# Antibody Fv substitutions against a peptidase propeptide domain-containing protein

The target was a peptidase propeptide domain-containing protein from Pseudomonadota.

Target sequence: MIDNDTALEIARKRAEENGWPFGEPVWIEYRPGWLGRSGRFEIETSAGMLGSKSLFEIDAATGQILSAAYIPR

Starting Fv, numbered sequentially along each chain: VH: QVQLLESGGKLVKPGGSLRLSCAASGFTFSKHNMIWIRQAPGKGLEWISYIWGLSGTAIYADSLMGRFTISRDNAKNSLYLQMNSLRTEDTAVYYCARVDKFYDGNKTLFIGFQHWGQGTLVTVSS VL: DIVMTQSPLSLPVTPGEPASISCRSSQSLVFRSGINMLEWYLQKPGQSPQLLIYLASKRASGVPDRFSGSGSGTDFTLKISRVEAEDAGVYYCMQRLQFPFTFGGGTKVEIK

A model of the two together, with the target as the first chain:
């Protein structure tokens, strides 16, 4: 299982590739898996003002990005 | 025991350059974001720059106008601040600090500067 | 930039008496779900700043329980229930919601 720092770096690199904001504050939460599924990290960052944010879900076992989104204000 | 030790502060003339160092120990340096903060004599605190742990991505205060460059060498557990085109208003004590993490159950938020160096004095004067 | 305004600028206090320091931000410091990105630091004479309070109300490791932080949104308060001689120094609030990180101008607490 990857650690929080690895998950954050994976998310940061994807945000850079997409031109999305990534910077403090940064929230990361581990969500345990169920019924044969591995857990995942949910990452939220609001480097932009007024509610824009980047969101990520990352597989905790493999580091695969399960979802990635940018939400403008 | 987290320790941060700045060095390199000295008297320089306006227009000169200076490189500050921050030696880190007692933690996995590459896993922590780092900052520089300065304090002019008799004045308050001013954030200067921020550098991401693994990638080395950097963000700067706009007031520096591109004159300063933050960098890190994770193999040497060292943080650097290259200061160019120095001005008298750059006279300050310069601190490095570690970005600390808040843990609440299975949640983590990057917060706080709980670990600071002792500071190094840069004086810019004719 | 988020402007942080502290009051008072200077606060003389008799040992054993309470102290209260105000910090106001030019915009809300809420990140998510009631999380306020506001910190309090103490700089004792001749020392580096030390973190007292993070997330507006949580005490940093080793900080005595006579220190408490409160407030949300744009208005924040640091309280010292009974000031001791070792509490003398300059107190700064700081926002970490967005770059550039900005500090209040400081409140100098002096022991009478």
């Amino acid at each position: 299982m990857i650690d929080n720092d690895t998950a954050l770096e994976i998310a940061r690199k994807r945000a850079e590739e997409n031109g999305w904001p990534f910077g403090e504050p940064v929230w990361i939460e581990y969500r345990p898996g169920w019924l044969g599924r591995s857990g995942r990290f949910e990452i939220e960052t609001s480097a932009g003002m007024l509610g824009s944010k980047s969101l990520f879900e990352i597989d905790a076992a493999t580091g695969q990005i399960l979802s990635a989104a940018y939400i403008p204000r | 025991q987290v320790q941060l030790l700045e060095s390199g502060g000295k008297l320089v003339k306006p227009g000169g350059s200076l490189r500050l160092s921050c030696a880190a120990s007692g933690f996995t340096f590459s896993k922590h974001n780092m900052i520089w903060i300065r304090q002019a004599p008799g004045k308050g605190l001013e954030w200067i720059s921020y550098i991401w742990g693994l990638s080395g991505t950097a963000i700067y205060a706009d007031s520096l106008m591109g004159r300063f460059t933050i960098s890190r060498d994770n193999a040497k557990n060292s943080l650097y601040l290259q200061m160019n085109s120095l001005r008298t208003e750059d006279t300050a004590v310069y601190y490095c600090a570690r970005v600390d993490k808040f843990y609440d159950g299975n949640k983590t938020l990057f917060i706080g500067f709980q670990h600071w160096g002792q500071g190094t004095l840069v004086t810019v004067s004719s | 930039d988020i402007v942080m305004t502290q009051s008072p600028l200077s606060l003389p206090v008799t040992p054993g008496e309470p102290a209260s320091i105000s910090c106001r931000s030019s915009q809300s410091l809420v990140f998510r779900s009631g999380i306020n990105m506001l910190e309090w630091y103490l700089q004792k004479p001749g020392q580096s700043p030390q973190l007292l309070i993070y997330l507006a109300s949580k005490r940093a490791s080793g900080v005595p329980d006579r220190f408490s932080g409160s407030g949300s949104g744009t208005d924040f308060t640091l309280k010292i229930s009974r000031v001791e001689a070792e509490d003398a120094g300059v107190y700064y609030c700081m926002q970490r919601l967005q770059f550039p990180f900005t500090f209040g101008g400081g409140t100098k607490v002096e022991i009478k």

All structures and effects on binding described here came from computational prediction, not from measurement at the bench.

## Light R32D

Adding light R32D to the binder was predicted to make binding weaker. In the starting design, which served as the first baseline, Arg32 of CDR-L1 lay against target Trp27 and formed a salt bridge with target Glu44. Aspartate is shorter and opposite in charge, so it probably gave up the contact with the ring and replaced attraction to the glutamate with repulsion. The mutant could not be placed reliably on the target, leaving that explanation an inference. Arginine stayed.

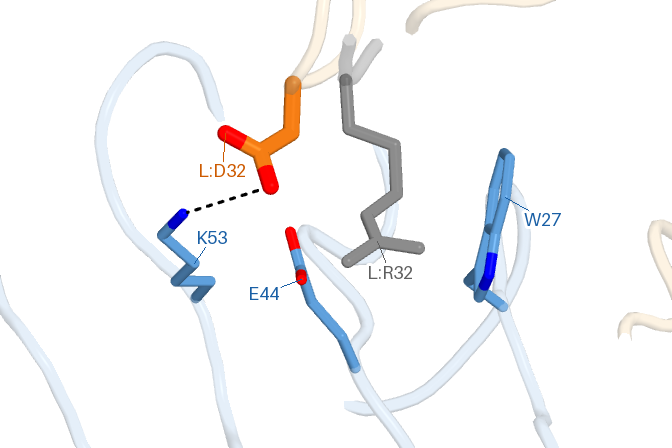
Light R32D near target Trp27, Glu44 and Lys53, with the old side chain in gray, the new one in orange and target residues in blue. Throughout, dashed lines are the polar contacts of just the one model drawn; the text follows the consensus of the predictions, so the two can differ.

## Light R32Y

The predicted consequence of light R32Y was weakened binding. Tyrosine brought no negative charge and could in principle have stacked on target Trp27, but it could not replace the salt bridge to target Glu44. No dependable structure emerged for this mutant either. The result suggested that losing arginine was costly even without charge repulsion, and the baseline was unchanged.

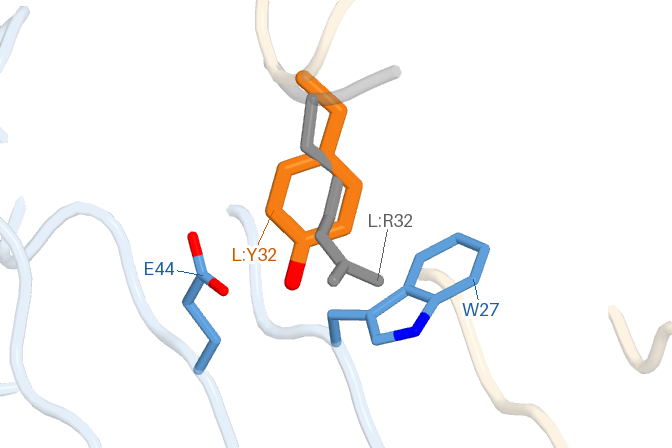
Light R32Y beside target Trp27 and Glu44.

## Light F31S

In the light F31S mutant, modelled binding was greatly diminished. Phe31 of CDR-L1 had covered a patch formed by target Pro25, Val26, Trp27 and Ser46. A phenyl ring suits such a largely nonpolar surface, which a small, polar serine can do little to shield from water. Lost burial was the likely cause, although the mutant's position on the target was uncertain. Phenylalanine was kept.

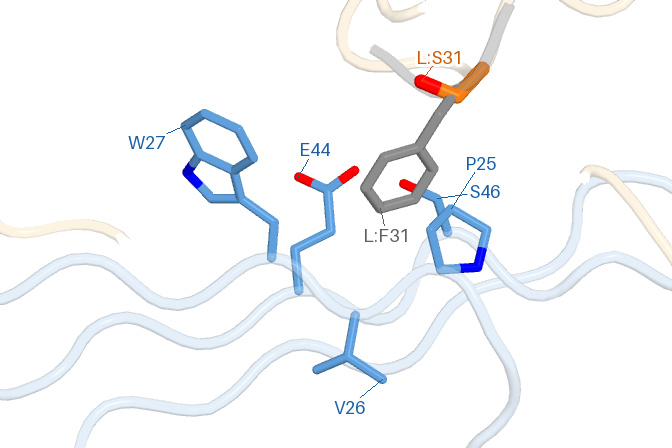
Light F31S with target Pro25, Val26, Trp27, Glu44 and Ser46.

## Light L97M

Introducing light L97M was expected to make binding tighter. Leu97 of CDR-L3 had rested on target Pro25, and methionine touched the same residue, so the contacts alone did not explain the gain. Its longer, unbranched side chain may have fitted more closely around the proline ring. This mutant became the baseline.

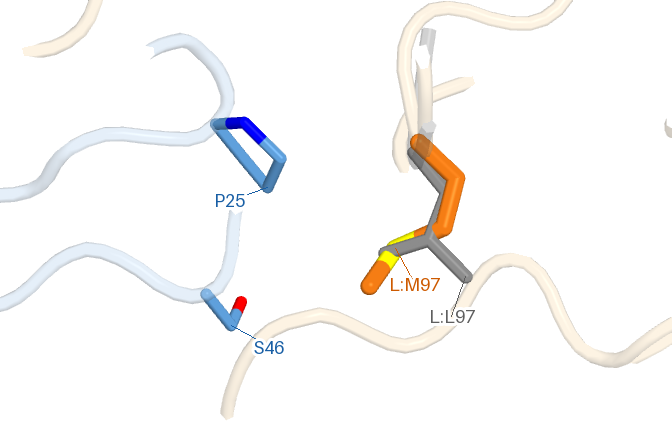
Light L97M next to target Pro25 and Ser46.

## Heavy F110L

Heavy F110L resulted in weakened binding in the prediction. Phe110 of CDR-H3 had spanned target Leu8, in a helix, Glu24, in a loop, and Val26, in a strand. Leucine still met Glu24 and Val26 but no longer reached Leu8, and light Phe99 also lost its contact with target Glu24. The site appeared to need the reach of the aromatic ring as well as its hydrophobicity. The substitution was dropped.

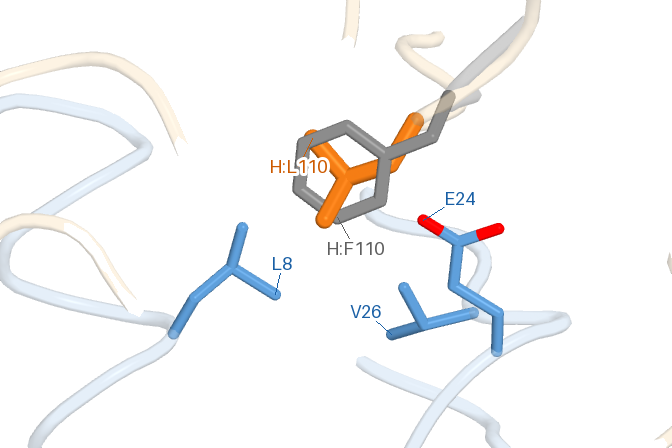
Heavy F110L among target Leu8, Glu24 and Val26.

## Heavy N106W

For the heavy N106W mutant, computed binding was diminished. Asn106 of CDR-H3 had lain against target Tyr30, pairing with it backbone to backbone and making a further hydrogen bond to its main chain. Tryptophan kept the backbone pairing but lost the additional bond and leaned on target Pro32 instead. Elsewhere, heavy Thr57 ceased to pack against target Arg12, and light Phe99 against target Glu24. The new nonpolar contact apparently did not repay these losses, and asparagine remained.

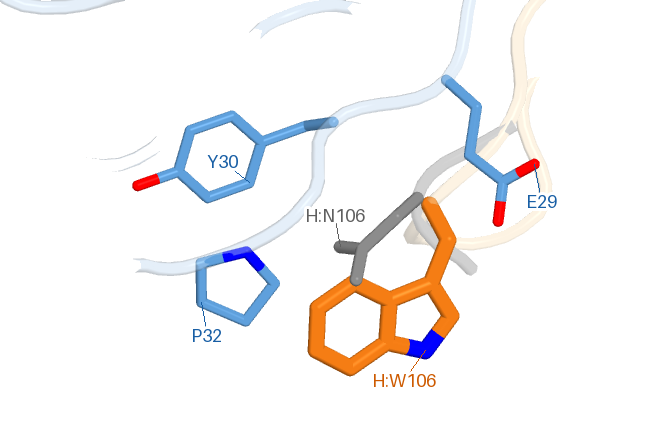
Heavy N106W alongside target Glu29, Tyr30 and Pro32.

## Heavy L54V + heavy Y103N

Adding heavy L54V + Y103N was predicted to make little difference to binding. Leu54 of CDR-H2 had contacted Asp5 and Glu9 on the target helix, whereas the shorter valine reached only Glu9. Tyr103 of CDR-H3 had merely grazed target Asn4, and asparagine found no lasting partner. The hydrogen bond from heavy Ser55 to target Glu9 and the packing of heavy Thr57 on target Arg12 also disappeared. This side of the interface seemed to tolerate some trimming, but with nothing gained, neither substitution was adopted.

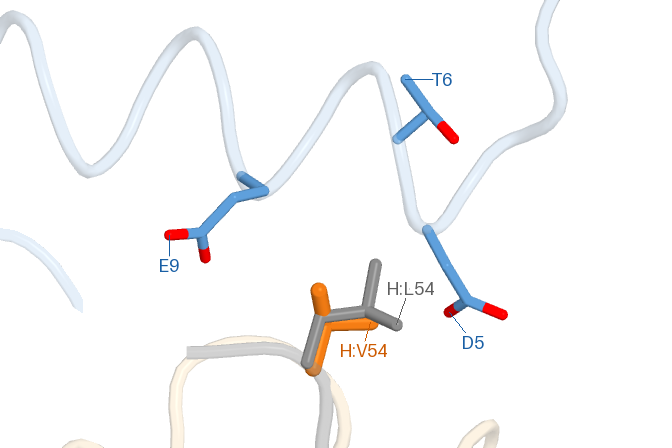
Heavy L54V with target Asp5, Thr6 and Glu9.

## Light F99I

The computed consequence of light F99I was essentially preserved binding. Phe99 of CDR-L3 had pressed against target Glu24. Isoleucine made no persistent contact with the target, and nearby light Phe101 lost its own contact with Glu24. These nonpolar contacts with a charged residue therefore seemed to contribute little. The baseline was left as it was.

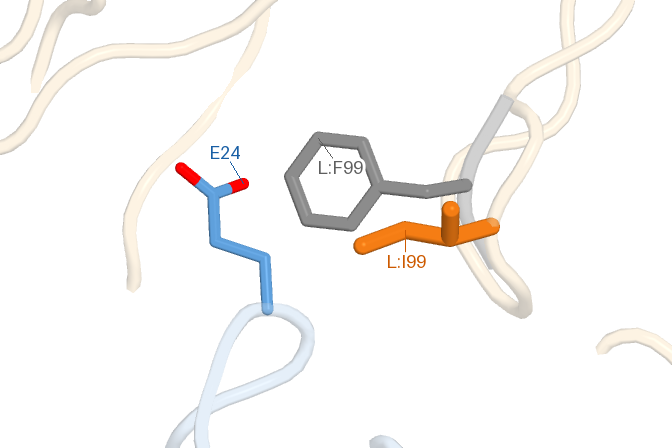
Light F99I near target Glu24.

## Heavy V99D

In the heavy V99D mutant, predicted binding was sharply diminished. Val99 of CDR-H3 had only brushed target Glu24, so little direct contact was at stake, and the mutant gave no trustworthy structure to inspect. Aspartate may have placed a negative charge too close to that glutamate, or disturbed the base of the loop by putting a charge in a nonpolar position. Valine was retained.

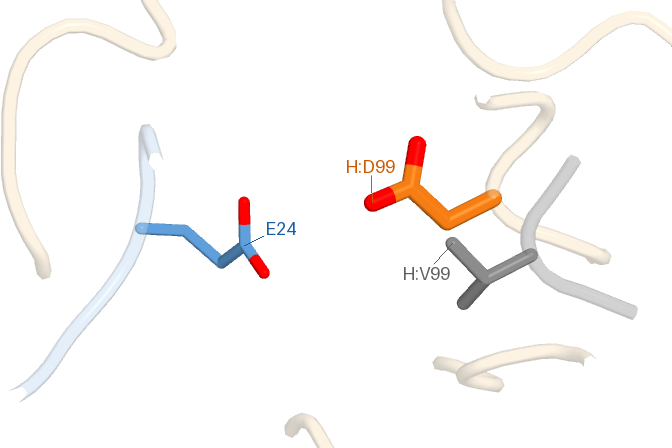
Heavy V99D and target Glu24.

## Heavy L109I + light F99Y

Combining heavy L109I + light F99Y was expected to make binding tighter. In CDR-H3, Leu109 had rested on target Trp27, while isoleucine only skimmed target Val26. In CDR-L3, Tyr99 kept the ring contact with target Glu24, extended it to Gly23 and formed a hydrogen bond to the Glu24 backbone. Heavy Trp52 meanwhile lost contact with target Arg12.

The new hydrogen bond was a plausible source of the gain, because loops often leave backbone groups free to pair with a tyrosine hydroxyl. Neither substitution was made alone, however, so the credit could not be assigned. Both entered the baseline.

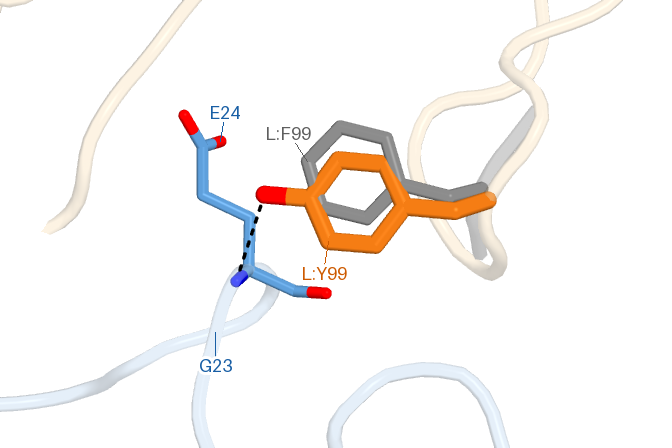
Light F99Y beside target Gly23 and Glu24.

## Heavy K107P + light Y99F

Heavy K107P + light Y99F led to greatly weakened binding in the model. Proline at position 107 of CDR-H3 kept the lysine's contacts with target Trp27 and Glu29, but the adjacent heavy Asn106 lost its backbone pairing with target Tyr30. Restoring light Phe99 removed the hydrogen bond to target Glu24 and left only glancing contact there and at Gly23. Light Met97 also came away from target Pro25.

Proline restricts the backbone and may have pulled CDR-H3 out of line with the target strand, although its effect could not be separated from that of the missing hydroxyl. Neither substitution was kept.

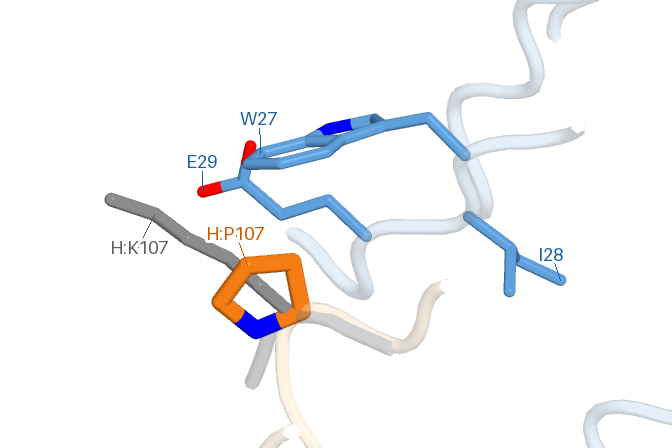
Heavy K107P along target Trp27, Ile28 and Glu29.

## Light R32F + light R96A

For the light R32F + R96A mutant, modelled binding was severely diminished. Arg32 of CDR-L1 had lain on target Trp27 and paired with target Glu44, while Arg96 of CDR-L3 had formed a salt bridge with target Glu24. Neither phenylalanine nor alanine can balance a carboxylate, so lost charge complementarity was a reasonable explanation. The complex was too uncertain to show new contacts, and the share of each substitution remained unknown. Both arginines stayed.

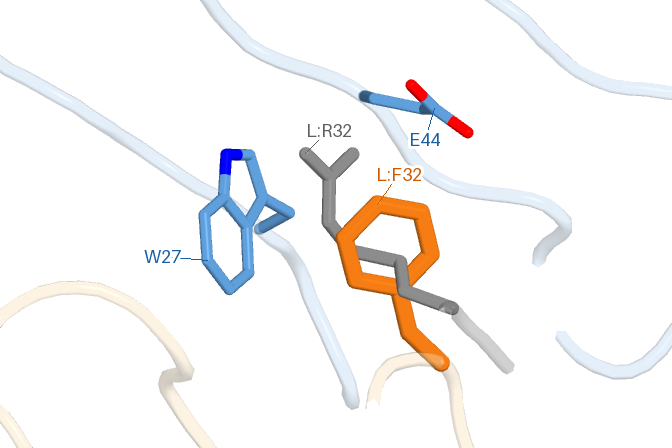
Light R32F with target Trp27 and Glu44.

## Light R96E + light Y99L

Adding light R96E + Y99L was predicted to make binding much weaker. Both CDR-L3 positions faced target Glu24. Glu96 still touched it, but now set a like charge where the salt bridge had been. Leu99 lost the tyrosine's packing on target Gly23 and Glu24, together with its backbone hydrogen bond. Heavy Trp52 regained target Arg12 and heavy Ser55 gained a backbone hydrogen bond to target Glu9, without rescuing the mutant. Repulsion and the loss of tyrosine may both have contributed, and the pair was discarded.

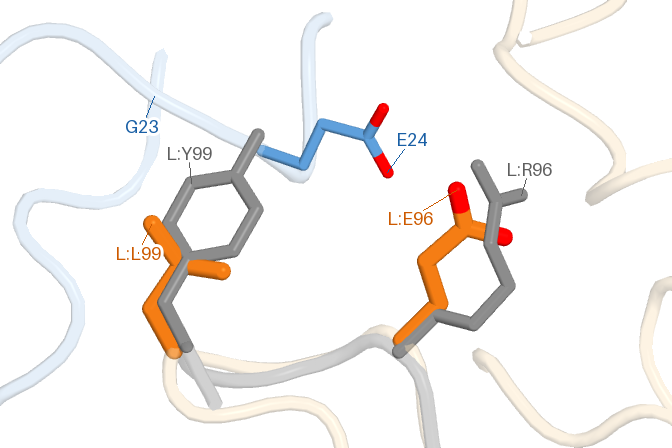
Light R96E + Y99L around target Gly23 and Glu24.

## Light R32W + light Q98Y

The modelled consequence of light R32W + Q98Y was markedly weakened binding. Trp32 lay against target Trp27 and Glu44 but could not form the arginine's salt bridge. In CDR-L3, Tyr98 kept the glutamine's contact with target Gly48 and added target Leu50, while heavy Thr57 stopped packing against target Arg12. The outcome agreed with the other replacements of light Arg32 in suggesting that aromatic surface could not stand in for charge, though Tyr98 may have carried its own cost. The baseline stood.

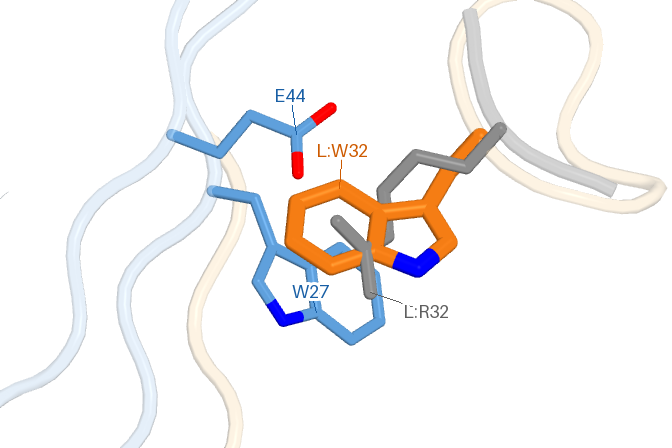
Light R32W next to target Trp27 and Glu44.

## Heavy T108F

In the heavy T108F mutant, predicted binding was roughly preserved. Thr108 of CDR-H3 had hydrogen-bonded to target Asn4 and met target Ile28 through both packing and backbone pairing. Phenylalanine kept the interactions with Ile28 and exchanged the bond to Asn4 for packing against target Asn4 and Leu8. The added burial may have just offset the lost bond or the cost of fitting a rigid ring. The substitution was not carried forward.

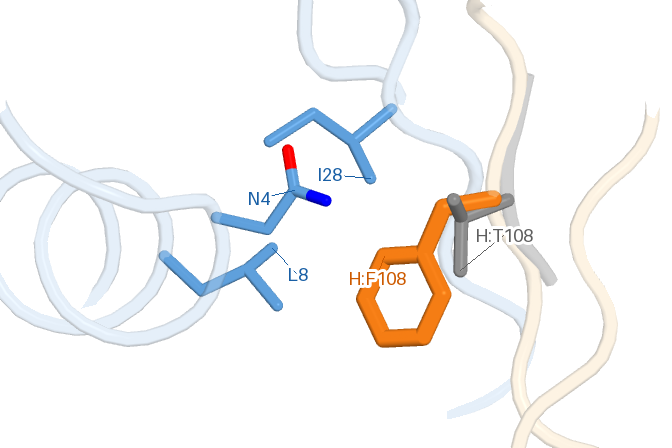
Heavy T108F among target Asn4, Leu8 and Ile28.

## Heavy T108M

Introducing heavy T108M was expected to make binding tighter. Methionine also gave up the threonine's hydrogen bond to target Asn4, and it kept the packing and backbone pairing with target Ile28. No new partner appeared to account for the improvement. Taken with the phenylalanine result, this suggested that the bond to Asn4 was dispensable and that a flexible nonpolar chain settled against Ile28 better than a bulky ring. Met108 joined the baseline.

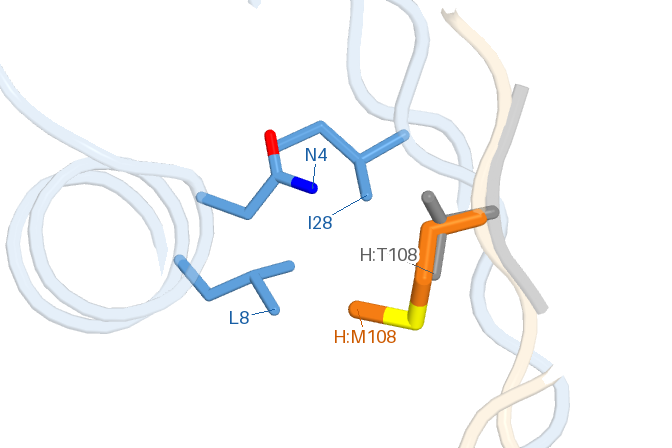
Heavy T108M with target Asn4, Leu8 and Ile28.

## Heavy Y103N + heavy F110L

The predicted consequence of heavy Y103N + F110L was weakened binding. Position 103 of CDR-H3 stayed in marginal contact with target Asn4, while Leu110 again held target Glu24 and Val26 but fell short of Leu8. Heavy Trp52 gained contact with target Arg12 and lost it with target Gly23. Because F110L had been unfavorable alone and Y103N had been tolerated in another pairing, the loss of Phe110 was the likelier cause. Neither substitution was retained.

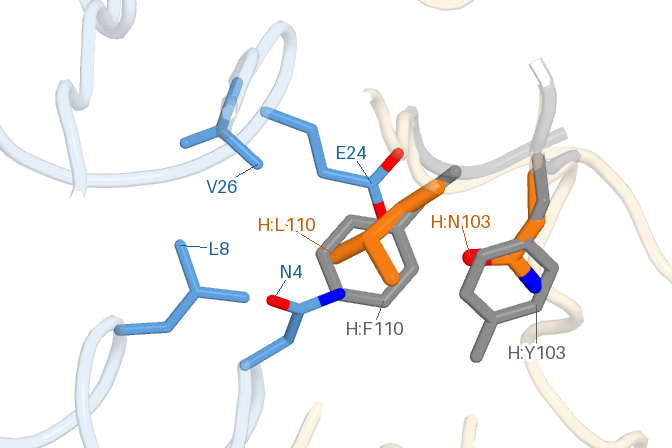
Heavy Y103N + F110L near target Asn4, Leu8, Glu24 and Val26.

## The final design

The best design carried heavy T108M + L109I and light L97M + F99Y. It was predicted to bind far better than the starting Fv, and its interface was modelled with confidence.

Final sequence: VH: QVQLLESGGKLVKPGGSLRLSCAASGFTFSKHNMIWIRQAPGKGLEWISYIWGLSGTAIYADSLMGRFTISRDNAKNSLYLQMNSLRTEDTAVYYCARVDKFYDGNKMIFIGFQHWGQGTLVTVSS VL: DIVMTQSPLSLPVTPGEPASISCRSSQSLVFRSGINMLEWYLQKPGQSPQLLIYLASKRASGVPDRFSGSGSGTDFTLKISRVEAEDAGVYYCMQRMQYPFTFGGGTKVEIK

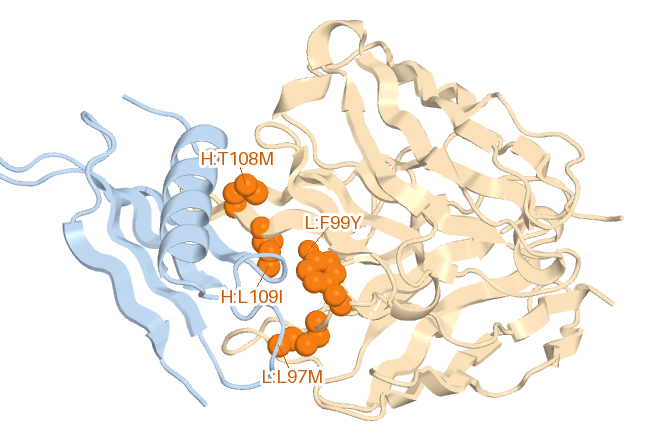
The whole final complex, with the target in pale blue, the binder in pale orange and the side chains that differ from the start as orange spheres.

## What the predictions favored for this target

The predictions favored positive charge opposite the target's Glu44 and Glu24, supplied by light Arg32 and Arg96 respectively, although Arg96 was only changed alongside other residues. They favored aromatic rings on the nonpolar surface, with light Phe31 over target Pro25 to Trp27 and heavy Phe110 reaching target Leu8. Flexible methionines were preferred at light 97, against target Pro25, and at heavy 108, against target Ile28.

Hydrogen bonds to the target's backbone also marked the best design. Heavy Asn106 and Met108 paired with Tyr30 and Ile28 on the target strand, and light Tyr99, adopted together with heavy Ile109, bonded to the main chain of target Glu24. Heavy positions 54 and 103 appeared more forgiving.

The changes to avoid, by these predictions, were acidic residues near target Glu24 or Glu44, aromatic replacements for light Arg32, smaller side chains at light 31 or heavy 110, tryptophan at heavy 106 and probably proline at heavy 107, where CDR-H3 ran along the target strand.